Substitutions in a nanobody designed against an acyl-CoA thioester hydrolase

The starting design was a 119-residue nanobody (VHH) modelled against an acyl-CoA thioester hydrolase from Thermoactinomycetaceae.

Target sequence: MPLVTTLQVRFNECDALGHVNNAVYYTYMETARTELFRMLDPDLDINNWKLIVASTSCEYKAQASFAQWLRITTEIERIGNSSFTVLHRITDRDSGKLIAVGRAVLVHFDYREQRSRPLTPEMRRTLETLLTSAEE

Starting nanobody: QVKLQESGGGLVQPGGSLRLSCASSVPISSLNFMGWYRQAPGKQRELVAGIFRLGGTLYADSVKGRFTISRDDAKNTVFLQMNSLTTEDTAVYYCNAVRAEGEEIGSYWGQGTQVTVSS

Predicted structure:
């Protein structure tokens, strides 16, 4: 059951050709990923942040333009021992057309001991509620 | 890789101050975390202070209010200002950096600088 974020493309997010700048898609995905982080850590405490974003990527499938409504789904693609992969799909809200697909790999890290840590049972339970429906 | 060079250690009397520096061979804006750790004789290494790429800071309880971590991106250097030192602060102090490298986390260490607090 994915998390859903809806937003409208703003004027200052577009380049001179009227298209959303590629870098802005990372901002959209980061906005969507914040709701996942709120489920994992309701306080969003920057001074006790336990997750490292190890990598991010974005595949651009179609252009998006000023004032377009976008729908961003957030799911978990893979849950490892100490890490997990977040999958974002950005679609046109009205047509369902795929605009972009993004991924982020996050690692649970203990800065005091300088090592990755297993995902806690609580984290794992939360992430499992958001697993992709790929088994379909 | 990331190479780290500490400086600023030495001998100081109780109540005194020292400032440690850690120079990085890569832009520190590319690192997810930099921190200072210390190891006293016969003890395990412990985190003293850390600073995240976005500016959040982390301190051991034993140094809060006395130590301040800071960074200078232009100089690729992280600093640890240590005030009100006590004999219990005597240790080798190590600089550490953490960088995301794909799905793996790289951790890099300096060779350490001795801090001795003694009357």
């Amino acid at each position: 059951m994915p998390l859903v974020t809806t937003l409208q493309v703003r004027f200052n997010e577009c380049d001179a050709l009227g298209h959303v700048n590629n870098a802005v898609y990372y901002t959209y995905m980061e906005t969507a990923r914040t709701e996942l982080f709120r489920m994992l850590d309701p306080d969003l405490d920057i001074n006790n942040w336990k997750l490292i974003v190890a990598s991010t990527s974005c595949e651009y499938k179609a252009q998006a333009s000023f004032a377009q409504w976008l729908r961003i789904t957030t799911e978990i693609e893979r849950i490892g021992n100490s890490s997990f992969t977040v999958l974002h799909r950005i679609t046109d809200r009205d047509s369902g057309k795929l605009i972009a697909v993004g991924r982020a790999v996050l690692v649970h890290f203990d800065y005091r001991e300088q090592r990755s840590r297993p995902l806690t049972p609580e984290m794992r339970r939360t992430l499992e509620t958001l697993l992709t429906s790929a088994e379909e | 890789q990331v190479k780290l060079q500490e400086s600023g250690g030495g001998l100081v009397q109780p109540g005194g101050s020292l400032r440690l520096s850690c120079a990085s061979s890569v832009p520190i804006s590319s690192l997810n975390f930099m921190g200072w750790y210390r190891q006293a004789p016969g003890k395990q290494r412990e985190l003293v202070a850390g600073i995240f790429r976005l500016g959040g800071t982390l301190y051991a309880d034993s140094v809060k209010g006395r130590f301040t971590i800071s960074r200078d991106d232009a100089k690729n250097t992280v600093f640890l200002q240590m005030n009100s030192l006590t004999t219990e602060d005597t240790a080798v102090y190590y600089c550490n950096a953490v960088r995301a490298e794909g799905e793996e986390i790289g951790s890099y260490w300096g060779q350490g600088t001795q801090v001795t607090v003694s009357s």

All structures and outcomes here were computed predictions, and real binding may differ. Numbering runs sequentially along each chain and follows no antibody scheme.

The nanobody laid CDR3 across the target's strands, with Val98, Ala100, Glu103 and Ile105 covering a hydrophobic patch of target Ile52, Ala54, Val105, Val107 and Phe109. In CDR1, Asn32 also met target Ile52. Binder Phe33 and Phe52 rested against Tyr111 in a target loop, and framework Tyr37 hydrogen-bonded to that residue's backbone. Target Gln114 formed hydrogen bonds with binder Tyr37, Asn96 and Ser107 and lay against binder Trp109. Each mutant was made from the best design up to that point, called the parent.

1. Phe33Arg, compared with the parent, was predicted to reduce affinity sharply. The CDR1 phenylalanine had rested against target Tyr111, and the mutant could not be placed reliably. Trading an aromatic ring for a flexible, charged chain probably removed useful packing. The parent stayed.

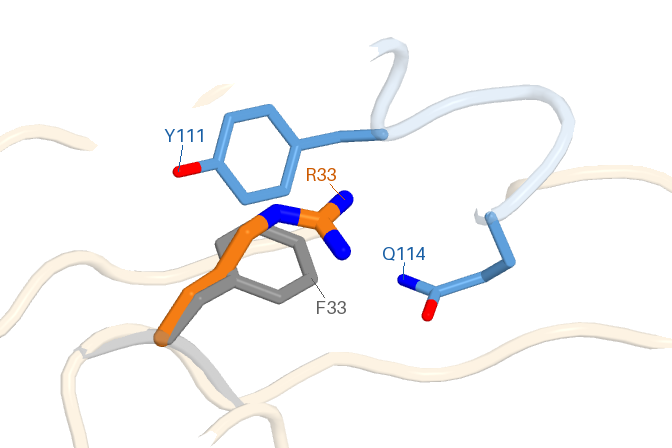
Phe33Arg overlaid on the parent's pose near target Tyr111 and Gln114, with the old side chain gray, the new one orange and target residues blue. Dashes in these pictures mark polar contacts in a single prediction; a bond that most other predictions lack is treated as absent in the text.

2. The Ile105Arg mutant was predicted to bind far worse. In CDR3, Ile105 had nestled among target Ile52, Val107 and Phe109, and with arginine no dependable pose emerged. Those side chains offer nothing to offset a buried charge, which was the likely problem. Isoleucine was kept.

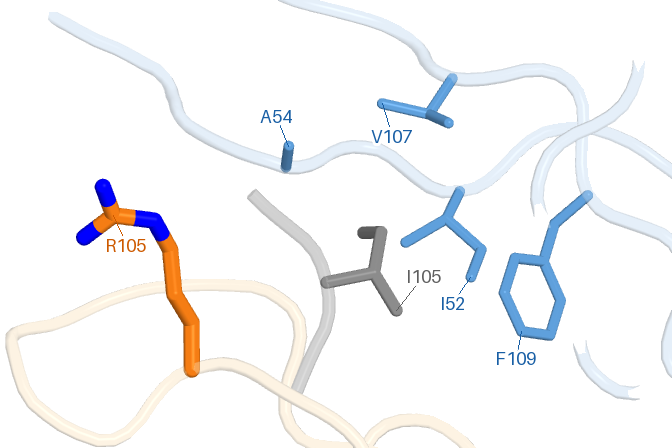
Ile105Arg overlaid on the parent's pose, with target Ile52, Ala54, Val107 and Phe109.

3. Predicted binding under Phe33Trp, Asn96Ser and Val98Leu was improved. Trp33 kept the contact with target Tyr111, and Ser96 kept the hydrogen bond to target Gln114. Where Val98 had met only target Phe109, the longer leucine also reached Ile52, Tyr111 and Gln114. Binder Phe52 and Leu58 gained contacts with target Ile46 and Asn47, respectively. Fuller packing plausibly helped, though no single substitution could be credited. This mutant became the parent.

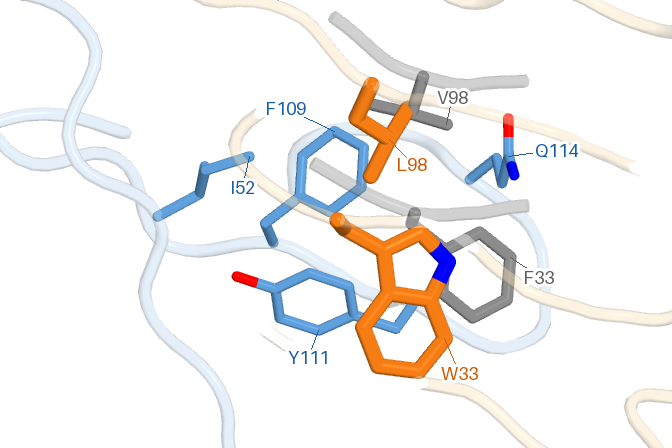
Val98Leu and Phe33Trp with target Ile52, Phe109, Tyr111 and Gln114.

4. The computed effect of Asn32Gln on binding was positive. This CDR1 residue stayed against target Ile52 but gave up a hydrogen bond that the parent made to the backbone of target Val53. Meanwhile, binder Glu101 and Gly102 formed backbone-to-backbone hydrogen bonds with target Ala54. The benefit may therefore have been indirect, with CDR3 settling better along the strand. Gln32 was carried forward.

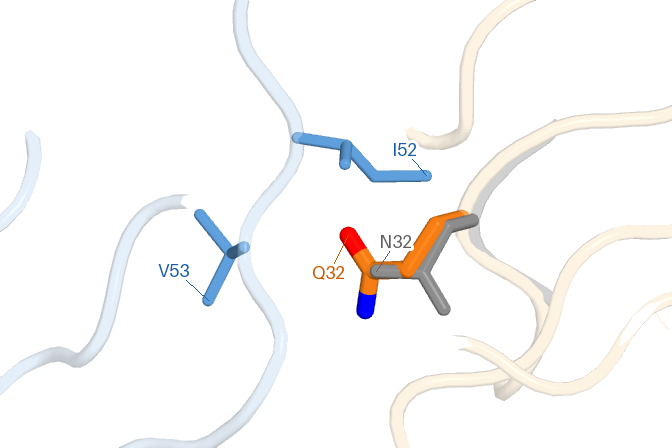
Asn32Gln with target Ile52 and Val53.

5. Grafting Gly56Ala, Glu103Ser and Ile105Phe onto the parent greatly loosened its modelled grip. Gly56 and Glu103 had only grazed target Ile46 and Ala54, respectively, whereas Ile105 had sat against target Ile52, Ala54 and Phe109. The mutant's placement was uncertain. A ring too bulky for position 105 was one possible cause, but the substitutions were not separated, and all were dropped.

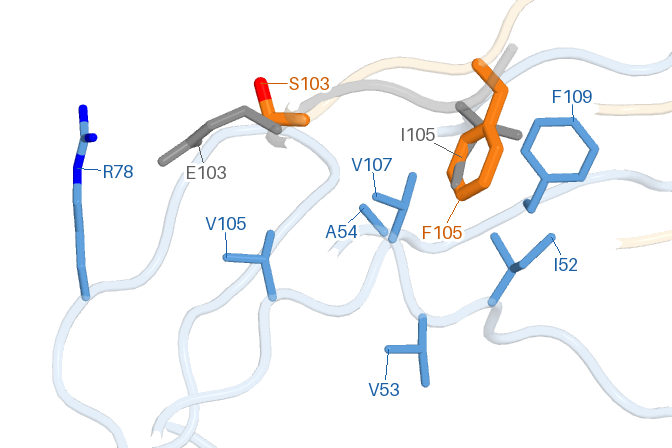
Ile105Phe and Glu103Ser with target Ile52, Ala54, Arg78, Val105, Val107 and Phe109.

6. With Gly50Ser, Tyr59Thr and Gly106Leu, the nanobody was expected to bind more readily. None of the old residues had made lasting contact. Ser50 and Thr59 in CDR2 now just brushed target Ile46, and Leu106 still had no steady partner. The pose shifted, however, bringing binder Leu47 and Leu58 onto target Ile46 and binder Leu54 onto target Glu30. Binder Leu47 left target Arg112, and binder Phe52 left target Ile46 and Tyr111. This reseating probably supplied the gain, and the mutant became the parent.

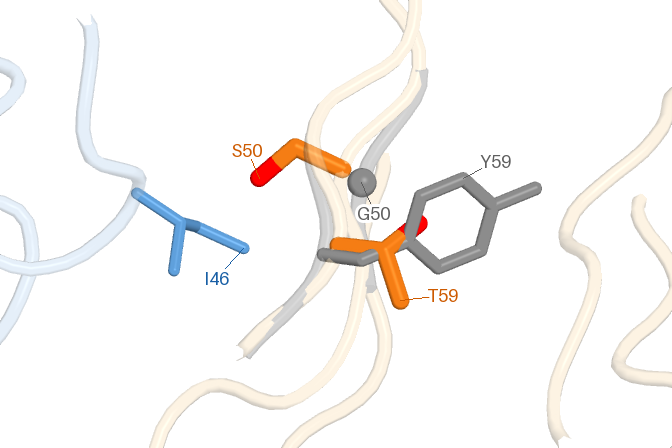
Tyr59Thr and Gly50Ser near target Ile46, with the old binder overlaid on the new pose.

7. Glu103Tyr, compared with the parent, was predicted to reduce affinity. By now, Glu103 in CDR3 formed a salt bridge with target Arg78 and a hydrogen bond to target Ser83, besides touching target Val105. Tyrosine lay against Arg78 and Val105 but made neither polar interaction, and its packing apparently did not compensate. Glutamate stayed.

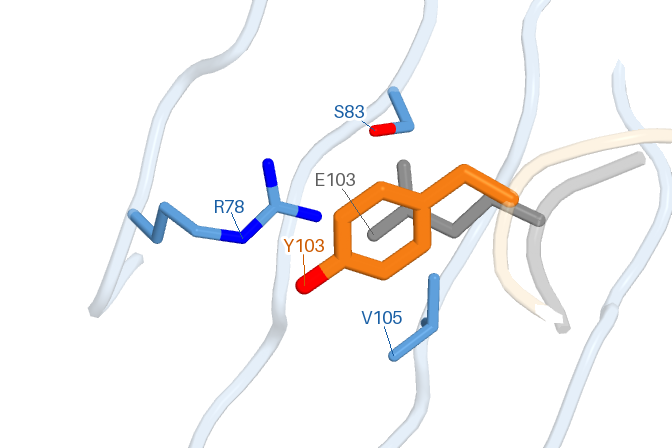
Glu103Tyr with target Arg78, Ser83 and Val105.

8. The Phe52Glu mutant bound worse in the prediction. The CDR2 phenylalanine had leaned on target Trp49, whereas glutamate put a negative charge near target Glu30. Binder Leu54 also lost its contact with Glu30. Repulsion and lost aromatic packing may both have contributed, and the substitution was dropped.

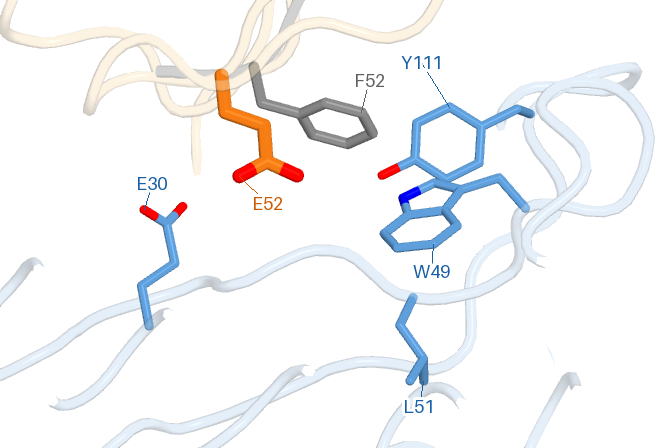
Phe52Glu with target Glu30, Trp49, Leu51 and Tyr111.

9. Predicted binding under Thr59Gly was roughly preserved. Threonine had only skimmed target Ile46, and glycine made no consistent contact, suggesting that this side chain contributed little. The parent was retained.

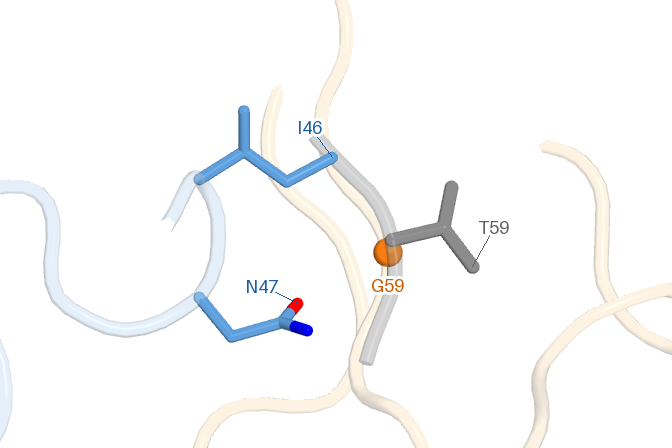
Thr59Gly with target Ile46 and Asn47.

10. The computed effect of Ser50Gly on binding was strongly negative. Serine's faint contact with target Ile46 could hardly explain that, but the reversion also partly restored the earlier arrangement. Binder Phe52 returned to target Ile46 and Tyr111, binder Leu58 exchanged target Trp49 for Asn47, and binder Leu47 lost target Ile46. Separating the like charges of binder Asp61 and target Asp45 did not make up for it. Ser50 seemed to support the shifted pose, and it was kept.

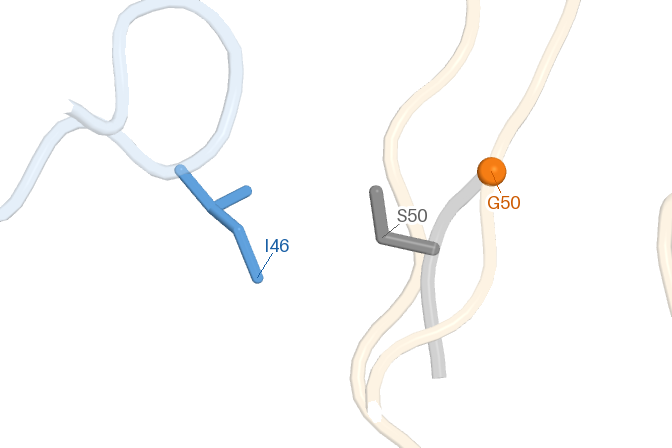
Ser50Gly with target Ile46.

11. Grafting Ser107Leu onto the parent greatly loosened its predicted grip. Leucine still touched target Gln114 but could not replace serine's hydrogen bond to it, and binder Ser96 lost its own bond to that glutamine. Further away, binder Leu54 parted from target Glu30, and binder Asp61 from target Asp45. The larger, nonpolar CDR3 side chain probably disrupted the polar network around Gln114. Serine stayed.

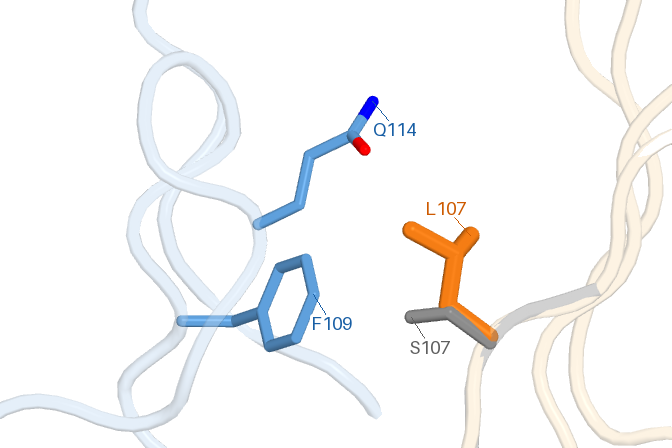
Ser107Leu with target Phe109 and Gln114.

12. With Ser50Arg, Thr59Ser and Ile105Lys, the nanobody was expected to bind much less readily. Ser50 and Thr59 had lightly touched target Ile46, and Ile105 had covered target Ile52, Val107 and Phe109. No trustworthy pose remained. Lysine on that hydrophobic patch echoed Ile105Arg, although a bulky arginine at position 50 could also have hurt. None was kept.

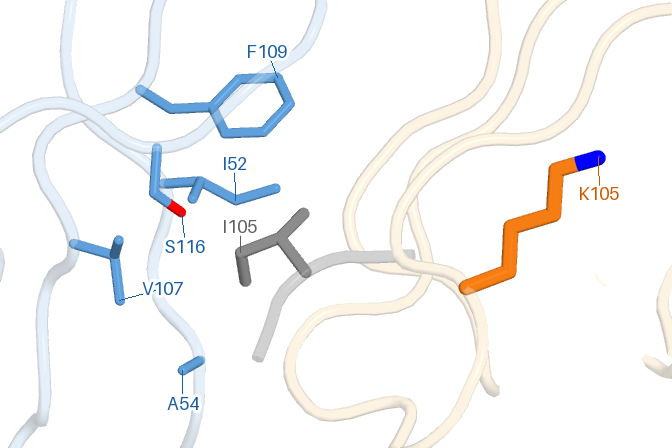
Ile105Lys overlaid on the parent's pose, with target Ile52, Ala54, Val107, Phe109 and Ser116.

13. Leu58Tyr, Ser96Phe and Glu103Ile together were predicted to reduce affinity severely. In the parent, Leu58 had lain against target Ile46 and Trp49, Ser96 had bonded to target Gln114, and Glu103 had paired with target Arg78 and Ser83. Phenylalanine and isoleucine side chains cannot make those polar bonds, but the mutant had no well-defined placement and the blame could not be divided. The parent stayed.

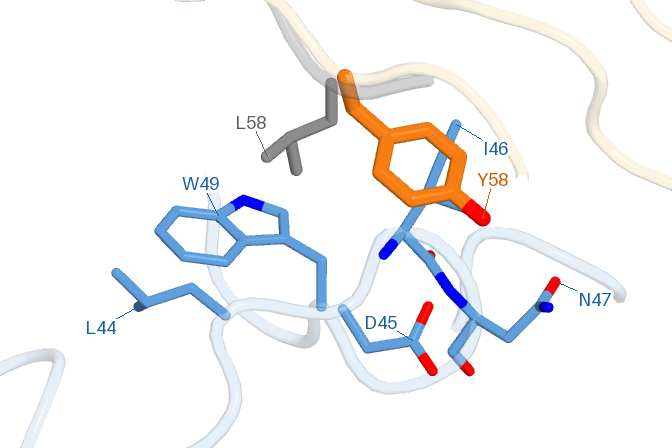
Leu58Tyr overlaid on the parent's pose, with target Leu44, Asp45, Ile46, Asn47 and Trp49.

14. The mutant carrying Trp33Tyr, Phe52Ile and Glu103Asp was predicted to bind far worse. The original residues had engaged target Tyr111, Trp49 and the Arg78 site, respectively. Each replacement was smaller while keeping broadly similar chemistry, so reach and shape may have mattered. The pose was too uncertain for contacts to explain the loss, and the mutant was discarded.

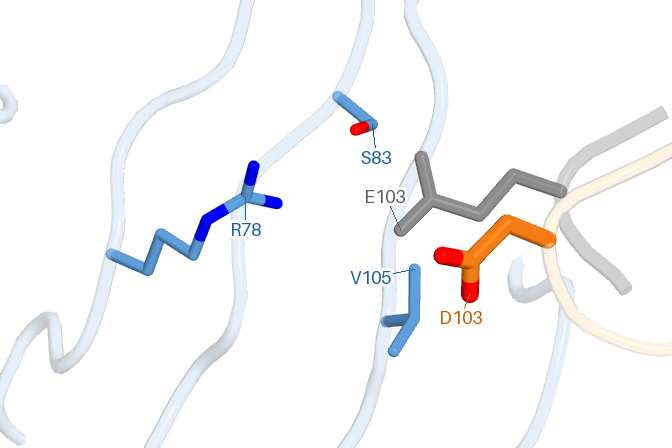
Glu103Asp with target Arg78, Ser83 and Val105.

15. Predicted binding under Phe52Tyr, Leu54Glu and Glu103Ala was impaired. Tyr52 kept the contact with target Trp49. Leu54 had rested against target Glu30, while Glu54 only brushed that like-charged residue and target Val53. Ala103 lost the salt bridge and hydrogen bond, scarcely reaching target Ser83 and Val107. These last two substitutions seemed the likelier causes, though neither was tested alone. The parent was retained.

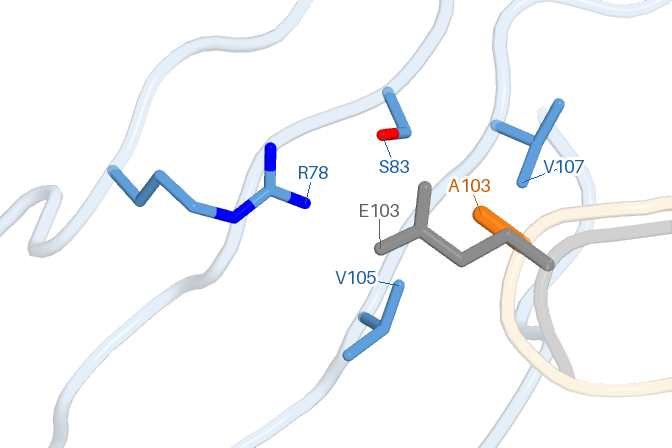
Glu103Ala with target Arg78, Ser83, Val105 and Val107.

The best design overall was mutant 6, carrying Asn32Gln, Phe33Trp, Gly50Ser, Tyr59Thr, Asn96Ser, Val98Leu and Gly106Leu. It was predicted to bind far better than the starting design, and its interface was modelled with confidence.

Final nanobody: QVKLQESGGGLVQPGGSLRLSCASSVPISSLQWMGWYRQAPGKQRELVASIFRLGGTLTADSVKGRFTISRDDAKNTVFLQMNSLTTEDTAVYYCSALRAEGEEILSYWGQGTQVTVSS

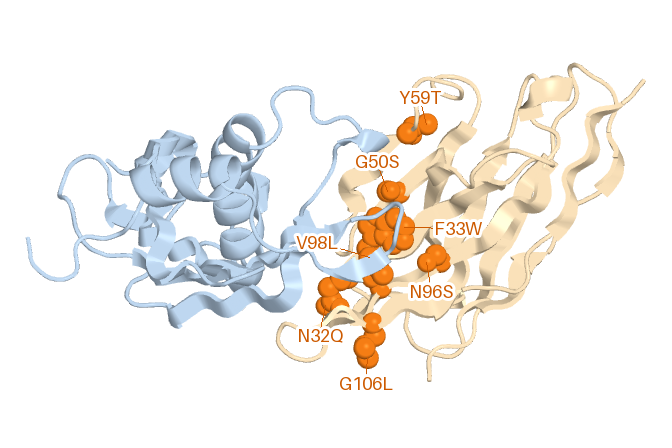
The final complex, with the target pale blue, the binder pale orange and side chains that differ from the start as orange spheres.

Against this target, the predictions favored aliphatic side chains, binder Leu98 and Ile105, over the patch formed by target Ile52, Val107 and Phe109, with binder Gln32 alongside. They favored aromatic rings at binder positions 33 and 52, facing target Tyr111 and Trp49. Around target Gln114, the preferred arrangement was a hydrogen-bond network from binder Tyr37, Trp109 and the small Ser96 and Ser107. Glutamate suited binder position 103, where it reached target Arg78 and Ser83. Serine was favored at binder position 50 despite its minimal contact, apparently because it helped seat binder Leu47 and Leu58 around target Ile46 and Trp49.

The predictions argued against positive charge at binder position 33 or 105, negative charge at 52 near target Glu30, nonpolar bulk at 107, glycine at 50 and loss of the salt bridge at 103. Binder position 59 tolerated losing its side chain.